The target was single-stranded DNA-binding protein from Chryseobacterium.

Target sequence: MVKPELTFICKIKEIFDLEVFSSGVKKRSINAMVLHRRKVEIFEISFYNKYVTEVDKLNKTGIFKIECIIRSEVFEDKKTEKNTYFTHIIGLTTIKIGNT

Starting minibinder sequence: MVRISVSSAARDRAVAERIIAAAQREFPDLRMTSAVVRPEPGDPRYYKVVASLDDDRELYFLAIVEDDDGTNIRIRKLGERPPDVDQ

Folding the sequences together gives this model.
């Protein structure tokens, strides 16, 4: 069982359609809206394989608790000789906690 | 058509659409299905991009916007990775 590393309390800006890749991998992404210090931050959260059904619980009018893990990809930029980091947020569970 | 996700303002949406168009020209043999475009917080000309391809690969690149109106964009490929998914 995968333990969550990050939790969002959020509303949903966008819900994207299911993608099924040639290998059979399933992906469904959303844009979550999180209020930080008077500012709304938008995060893409991607759900894979068996977790794609968690997106079915989401809508644009609810308030949700989303548990996630965080993954990183690192690339050396050979022109600057510095590392460039990309952060992926991967959704595990969704729970409706309210309405707007 | 490429679904584009951006983490910031509407100006970034227009620039992100131009970035993806430039990337399609740079990589004409790759079929992108979606992309996440994020401005680099320390340098407003730079955008980090992750594009999903139709064959399970994710393409990682930088987009460098060379002018204020966002019409001169350079693409710098960093690499490709399979997505890191649980079974």
């Amino acid at each position: 069982m995968v333990k969550p590393e990050l939790t969002f309390i959020c509303k949903i800006k966008e819900i994207f359609d299911l993608e099924v890749f040639s290998s059979g991998v399933k992906k469904r992404s959303i844009n979550a809206m999180v209020l930080h210090r008077r500012k709304v931050e938008i995060f893409e959260i991607s759900f894979y394989n068996k977790y794609v059904t968690e997106v079915d619980k989401l809508n644009k009018t609810g308030i949700f608790k989303i548990e996630c893990i965080i993954r990183s990809e690192v690339f050396e930029d050979k022109k600057t000789e510095k590392n460039t980091y990309f952060t992926h947020i991967i959704g595990l569970t969704t729970i409706k906690i309210g309405n707007t | 058509m490429v679904r584009i996700s951006v983490s910031s303002a509407a100006r970034d949406r227009a620039v992100a659409e131009r970035i993806i168009a430039a990337a399609q020209r740079e990589f004409p043999d790759l079929r992108m299905t979606s992309a996440v475009v994020r401005p680099e917080p320390g340098d407003p000309r730079y955008y980090k991009v992750v594009a999903s391809l139709d064959d399970d690969r994710e393409l990682y690149f930088l987009a460098i916007v060379e002018d204020d109106d966002g019409t001169n964009i350079r693409i710098r490929k960093l690499g490709e990775r399979p997505p890191d998914v649980d079974q």

All structures and binding effects were computed rather than measured, and may be mistaken.

## Trial 1

Mutation of binder aspartate 56 to glycine was predicted to be affinity-enhancing. The aspartate, in strand 4, had rested against target Phe21 and Ser23 and hydrogen-bonded to Ser23, whereas glycine only grazed Phe21. However, binder Asp54 and Asp55 gained backbone hydrogen bonds to target Ser22 and Ser23, respectively, suggesting that removing the side chain let the two loops settle together. The variant became the incumbent.

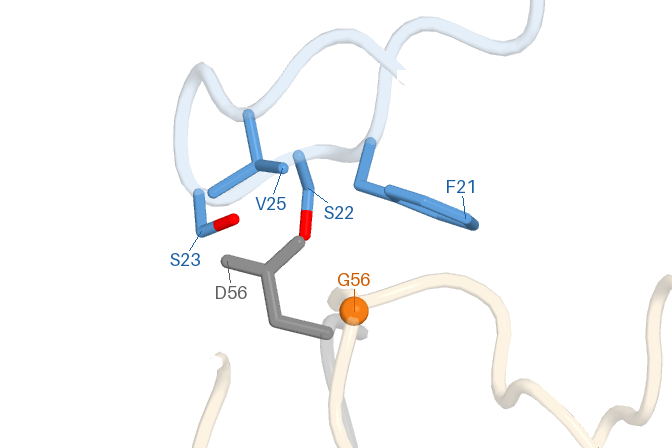
Aspartate 56 to glycine near target Phe21, Ser22, Ser23 and Val25, with the old side chain gray, the new orange and target residues blue. In every panel, a dashed line is a polar contact in that particular model; the description keeps to bonds found in a majority of the models.

## Trial 2

Changing arginine 76 to proline, leucine 78 to methionine, glutamate 80 to arginine and arginine 81 to histidine was expected to weaken binding greatly. The variant could not be placed reliably and was discarded. In the incumbent, these strand 5 residues supplied salt bridges from Arg76 to target Asp77 and from Arg81 to target Glu73, while Leu78 covered target Phe75 and Phe86. Proline also suits strands poorly, but no mutation was isolated.

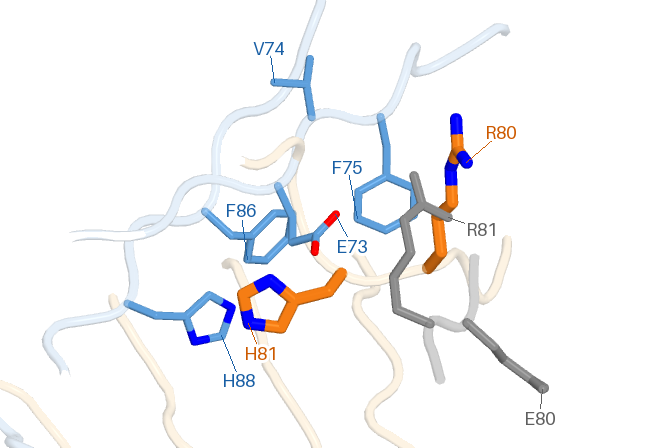
Arginine 81 to histidine and glutamate 80 to arginine, overlaid on the incumbent's pose near target Glu73, Val74 and Phe75.

## Trial 3

With alanine 9 changed to threonine, the binder was predicted to bind about equally well. Neither residue at this loop position made a lasting target contact, and alanine was retained.

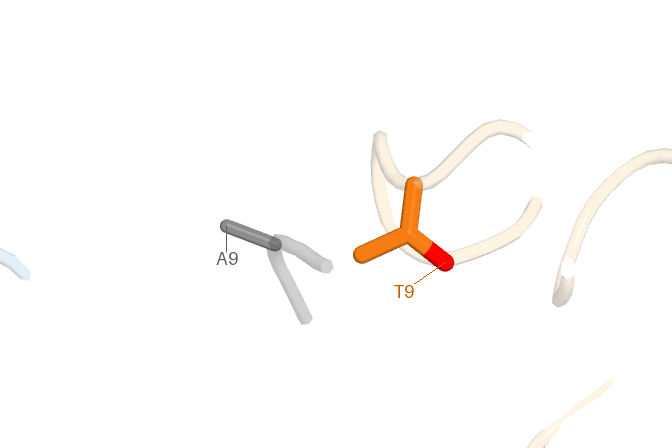
Alanine 9 to threonine, with the old binder overlaid on the new pose and no target residue close enough to draw.

## Trial 4

For this binder, serine 34 to tyrosine with leucine 78 to lysine severely hindered predicted binding, leaving no dependable model of the complex. Ser34, in strand 2, had only brushed target Glu19, while Leu78 lay against target Phe75, Asp77, Thr84 and Phe86. A charge on that largely aromatic patch may have been costly, although the bulky tyrosine could also have contributed. Neither was kept.

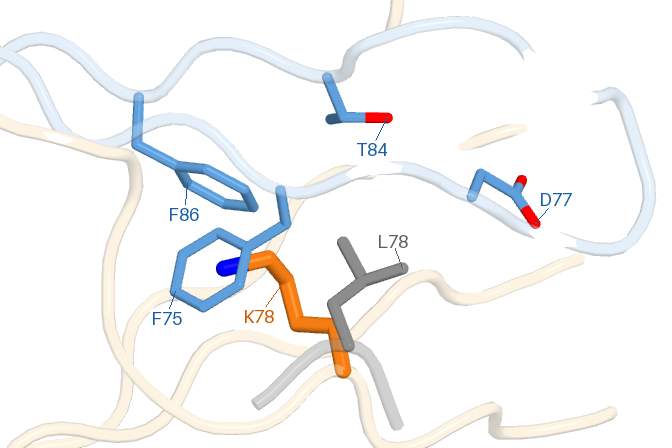
Leucine 78 to lysine, overlaid on the incumbent's pose near target Phe75, Asp77, Thr84 and Phe86.

## Trial 5

Introducing aspartate 54 to threonine produced no clear shift in computed binding. Both loop residues hydrogen-bonded to target Ser22 from backbone to backbone, which requires no particular side chain. The incumbent was unchanged.

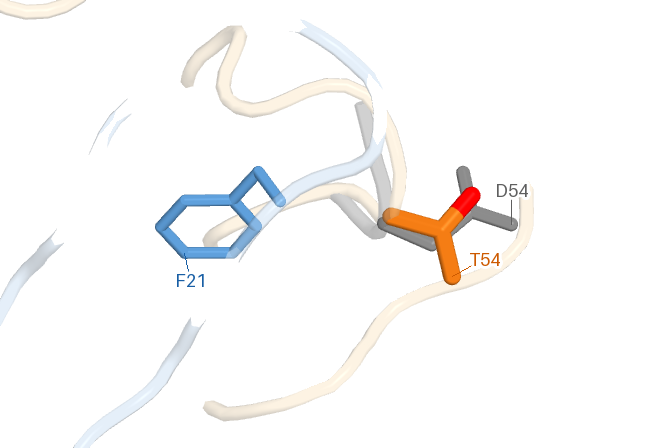
Aspartate 54 to threonine beside target Phe21.

## Trial 6

Against the incumbent, the variant combining arginine 3 to tyrosine and threonine 33 to alanine lost on predicted affinity. Arg3, in strand 1, had contacted target Phe16 and formed a salt bridge with target Glu19, to which Thr33 in strand 2 also hydrogen-bonded. Neither replacement preserved these interactions. A new salt bridge from binder Arg38 to target Glu44 apparently did not compensate, and the pair was dropped.

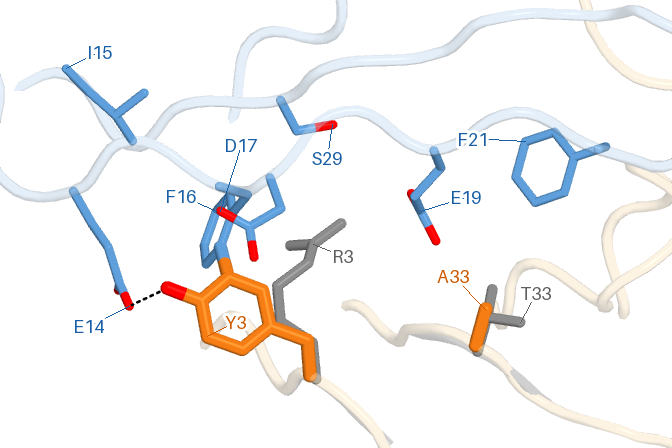
Arginine 3 to tyrosine and threonine 33 to alanine near target Phe16, Asp17, Glu19 and Phe21.

## Trial 7

Arginine 76 to asparagine was predicted to be roughly affinity-neutral. A hydrogen bond replaced the salt bridge to target Asp77, and the positive charge near target Lys79 disappeared, so the effects may have offset each other. Binder Arg81 also lost its hydrogen bond to the backbone of target Val74. Arginine stayed.

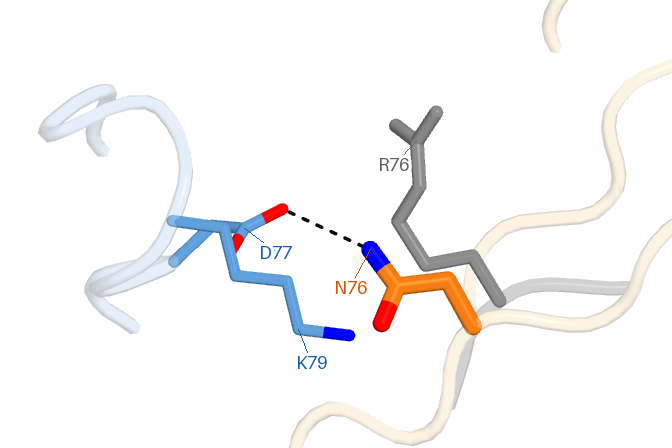
Arginine 76 to asparagine beside target Asp77 and Lys79.

## Trial 8

Aspartate 55 to threonine together with arginine 74 to glutamate was expected to strengthen binding. Loop position 55 kept its backbone hydrogen bond to target Ser23, although binder Arg81 lost its bond to target Val74. In strand 5, Arg74 had sat near the like-charged target Lys79, which glutamate contacted only lightly. Relief of that repulsion was a plausible cause, but was not tested alone. Both mutations entered the incumbent.

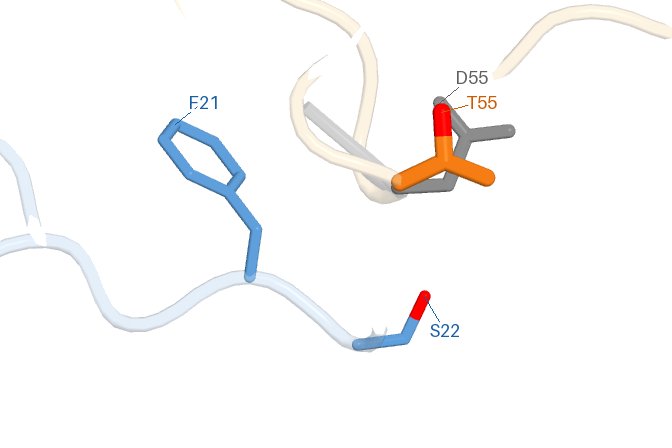
Aspartate 55 to threonine near target Phe21 and Ser22.

## Trial 9

With aspartate 54 changed to leucine, the binder was modelled to bind about as well as before. The main-chain hydrogen bond to target Ser22 again persisted, so acidic, polar and nonpolar side chains all appeared acceptable here. Leucine was not adopted.

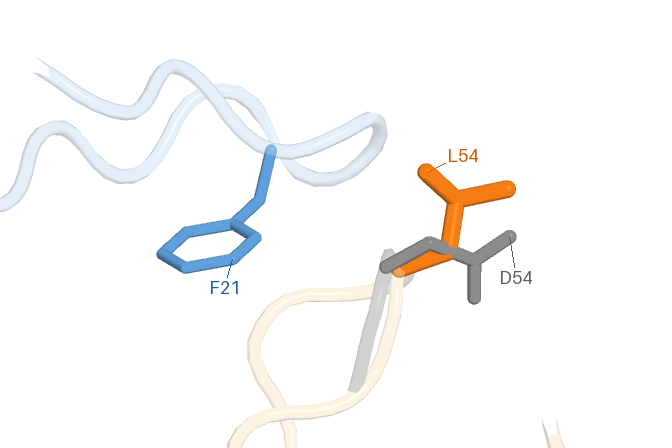
Aspartate 54 to leucine beside target Phe21.

## Trial 10

For this binder, arginine 38 to phenylalanine was essentially neutral for predicted binding. This strand 2 position exchanged a marginal contact with target Glu44 for one with target Thr87. Binder Val36 gained packing against Glu44, while binder Pro83 lost it against target Tyr48. The incumbent stood.

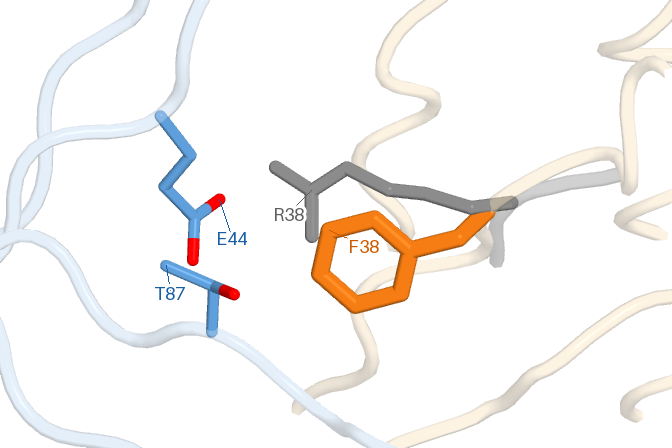
Arginine 38 to phenylalanine near target Glu44 and Thr87.

## Trial 11

Introducing valine 49 to leucine, glycine 56 to arginine, tyrosine 60 to phenylalanine and leucine 62 to methionine caused a steep decline in predicted binding. No trustworthy arrangement emerged, and the set was rejected. Binder Val49 had been peripheral, and Leu62 had touched target Asp77. Tyr60, in strand 4, had nestled among target Glu73, Phe75, Phe86 and His88, hydrogen-bonding to the histidine. Phenylalanine lacks the necessary hydroxyl, and arginine may have crowded the loop contact near position 56, but the effects could not be separated.

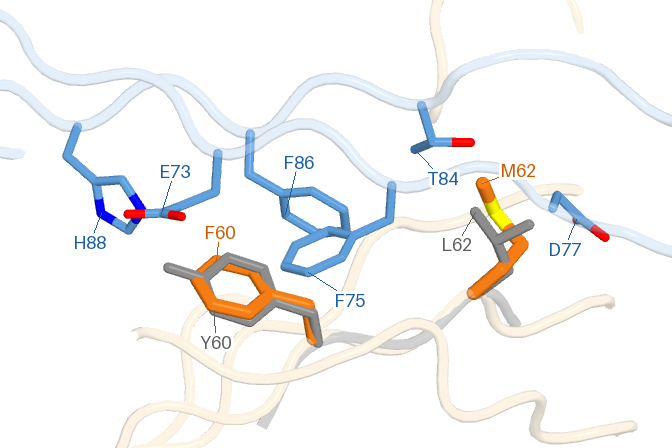
Tyrosine 60 to phenylalanine and leucine 62 to methionine near target Glu73, Phe75, Asp77, Phe86 and His88.

## Trial 12

Against the incumbent, the arginine 76 to tryptophan variant lost on computed affinity and was set aside. Tryptophan still lay against target Lys79 but gave up the salt bridge to target Asp77, and binder Leu78 also lost contact with Asp77. Since asparagine had been tolerated, position 76 seemed to need a polar bond to Asp77 more than a positive charge.

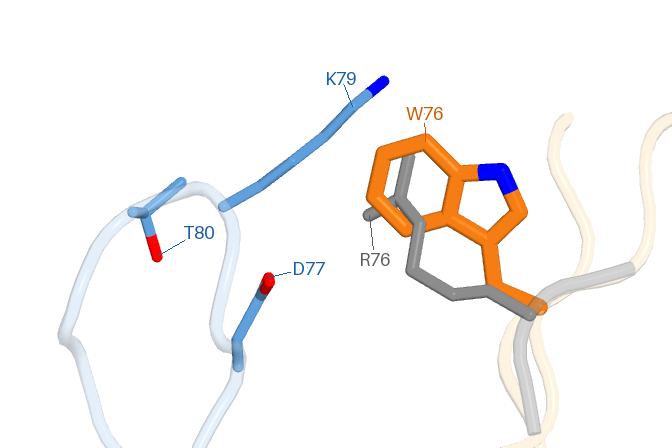
Arginine 76 to tryptophan near target Asp77, Lys79 and Thr80.

## Trial 13

The combination of serine 7 to tryptophan, leucine 53 to tyrosine, tyrosine 60 to methionine and glutamine 87 to serine was predicted to be strongly affinity-reducing. Its placement was uncertain, and it was not retained. Of the original binder residues, only Tyr60 had made substantial contacts, and methionine offered neither its ring nor its hydrogen bond to target His88. The added bulk at positions 7 and 53 remained an alternative explanation.

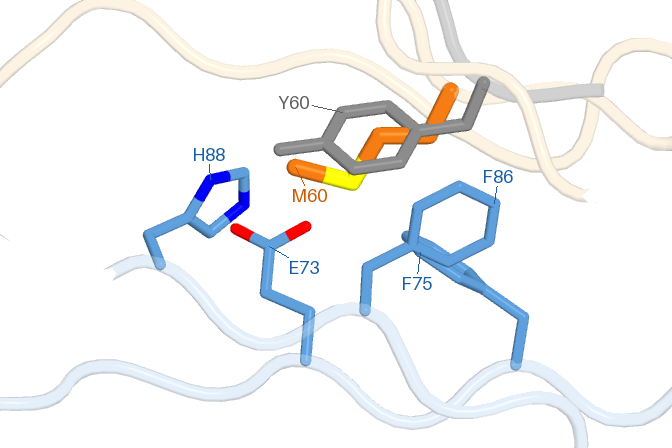
Tyrosine 60 to methionine among target Glu73, Phe75, Phe86 and His88.

## Trial 14

Phenylalanine 27 to leucine was expected to leave binding much the same. This binder loop position had no persistent target contact in either form, and phenylalanine remained.

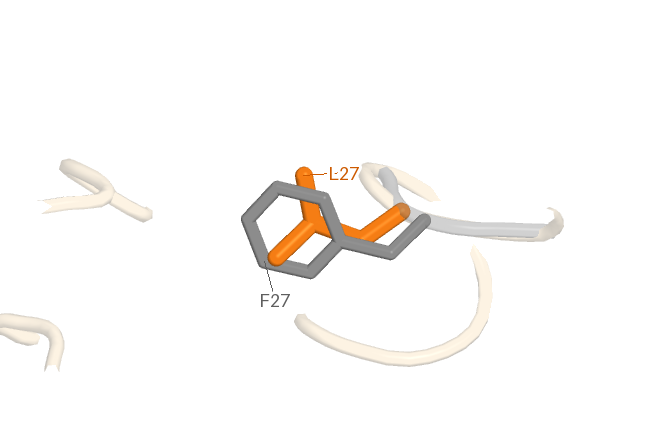
Phenylalanine 27 to leucine, with no target residue close enough to draw.

## Trial 15

With valine 36 changed to threonine, proline 83 to leucine, aspartate 84 to proline and valine 85 to alanine, the binder was predicted to bind better. In strand 2, Thr36 turned a faint contact with target Glu44 into packing and a hydrogen bond. In the C-terminal loop, Leu83 reached beyond target Tyr48 to Phe21 and Val25. Pro84 traded a salt bridge with target Arg71 for contacts with Tyr48, His88 and Ile90. Ala85 kept Tyr48, added Val25 and hydrogen-bonded through the backbone to target Asn49.

Elsewhere, binder Glu58 exchanged a hydrogen bond to target Tyr48 for a salt bridge with target Lys27, while binder Val50 and Thr55 lost their interactions with target His88 and Ser23, respectively. Broader nonpolar coverage plausibly outweighed the losses, though no single mutation could be credited. All four were carried forward.

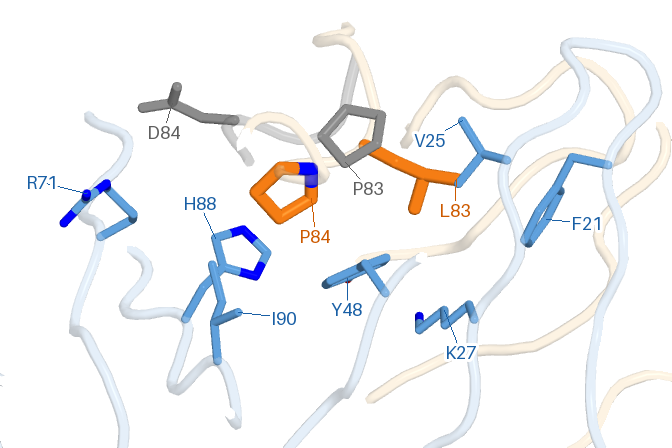
Aspartate 84 to proline and proline 83 to leucine near target Phe21, Val25, Tyr48, Arg71, His88 and Ile90.

## Trial 16

For this binder, valine 50 to alanine was approximately neutral for modelled binding. The smaller strand 3 residue still reached target Phe86, although binder Thr36 and Leu83 lost packing against target Glu44 and Val25, respectively. Valine was kept.

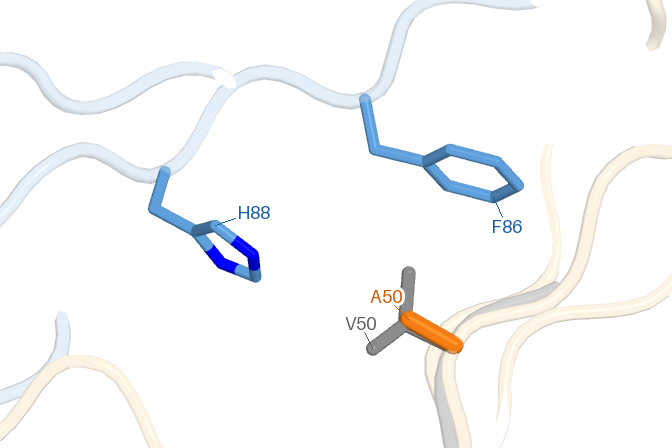
Valine 50 to alanine near target Phe86 and His88.

## Final design and target preferences

The best design combined the mutations of trials 1, 8 and 15. Its interface was confidently modelled, and it was predicted to bind far better than the starting binder.

Final sequence: MVRISVSSAARDRAVAERIIAAAQREFPDLRMTSATVRPEPGDPRYYKVVASLDTGRELYFLAIVEDDDGTNIEIRKLGERPLPADQ

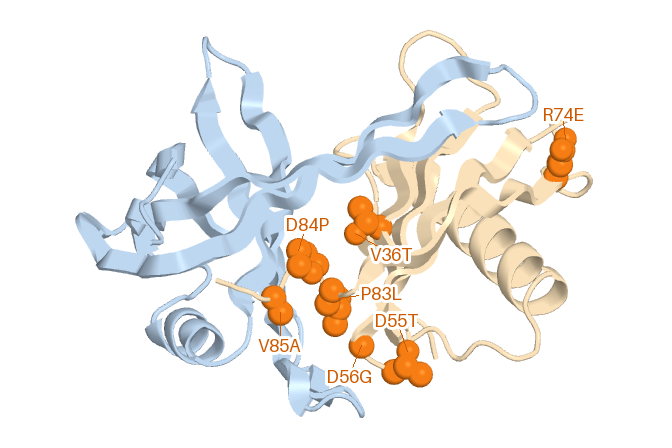
The final complex, with the target pale blue, the binder pale orange and side chains that differ from the start as orange spheres.

The predictions favored covering target Phe75, Phe86 and His88 with tyrosine at binder position 60 and leucine at 78, and the surface around target Tyr48 with nonpolar residues at 83 to 85. Polar partners surrounded these patches: binder Thr33 for target Glu19, Thr36 for Glu44, Glu58 for Lys27, Arg81 for Glu73, and arginine or asparagine at 76 for Asp77. Glycine at binder position 56 suited a backbone contact with target Ser22, while positions 9, 27, 38, 50 and 54 tolerated the substitutions tried.

The predictions disfavored tryptophan at binder position 76. On evidence from combined mutations only, they also argued against replacing Tyr60 or Leu78, removing the partners of target Glu19, and placing a positive charge at position 74 near target Lys79.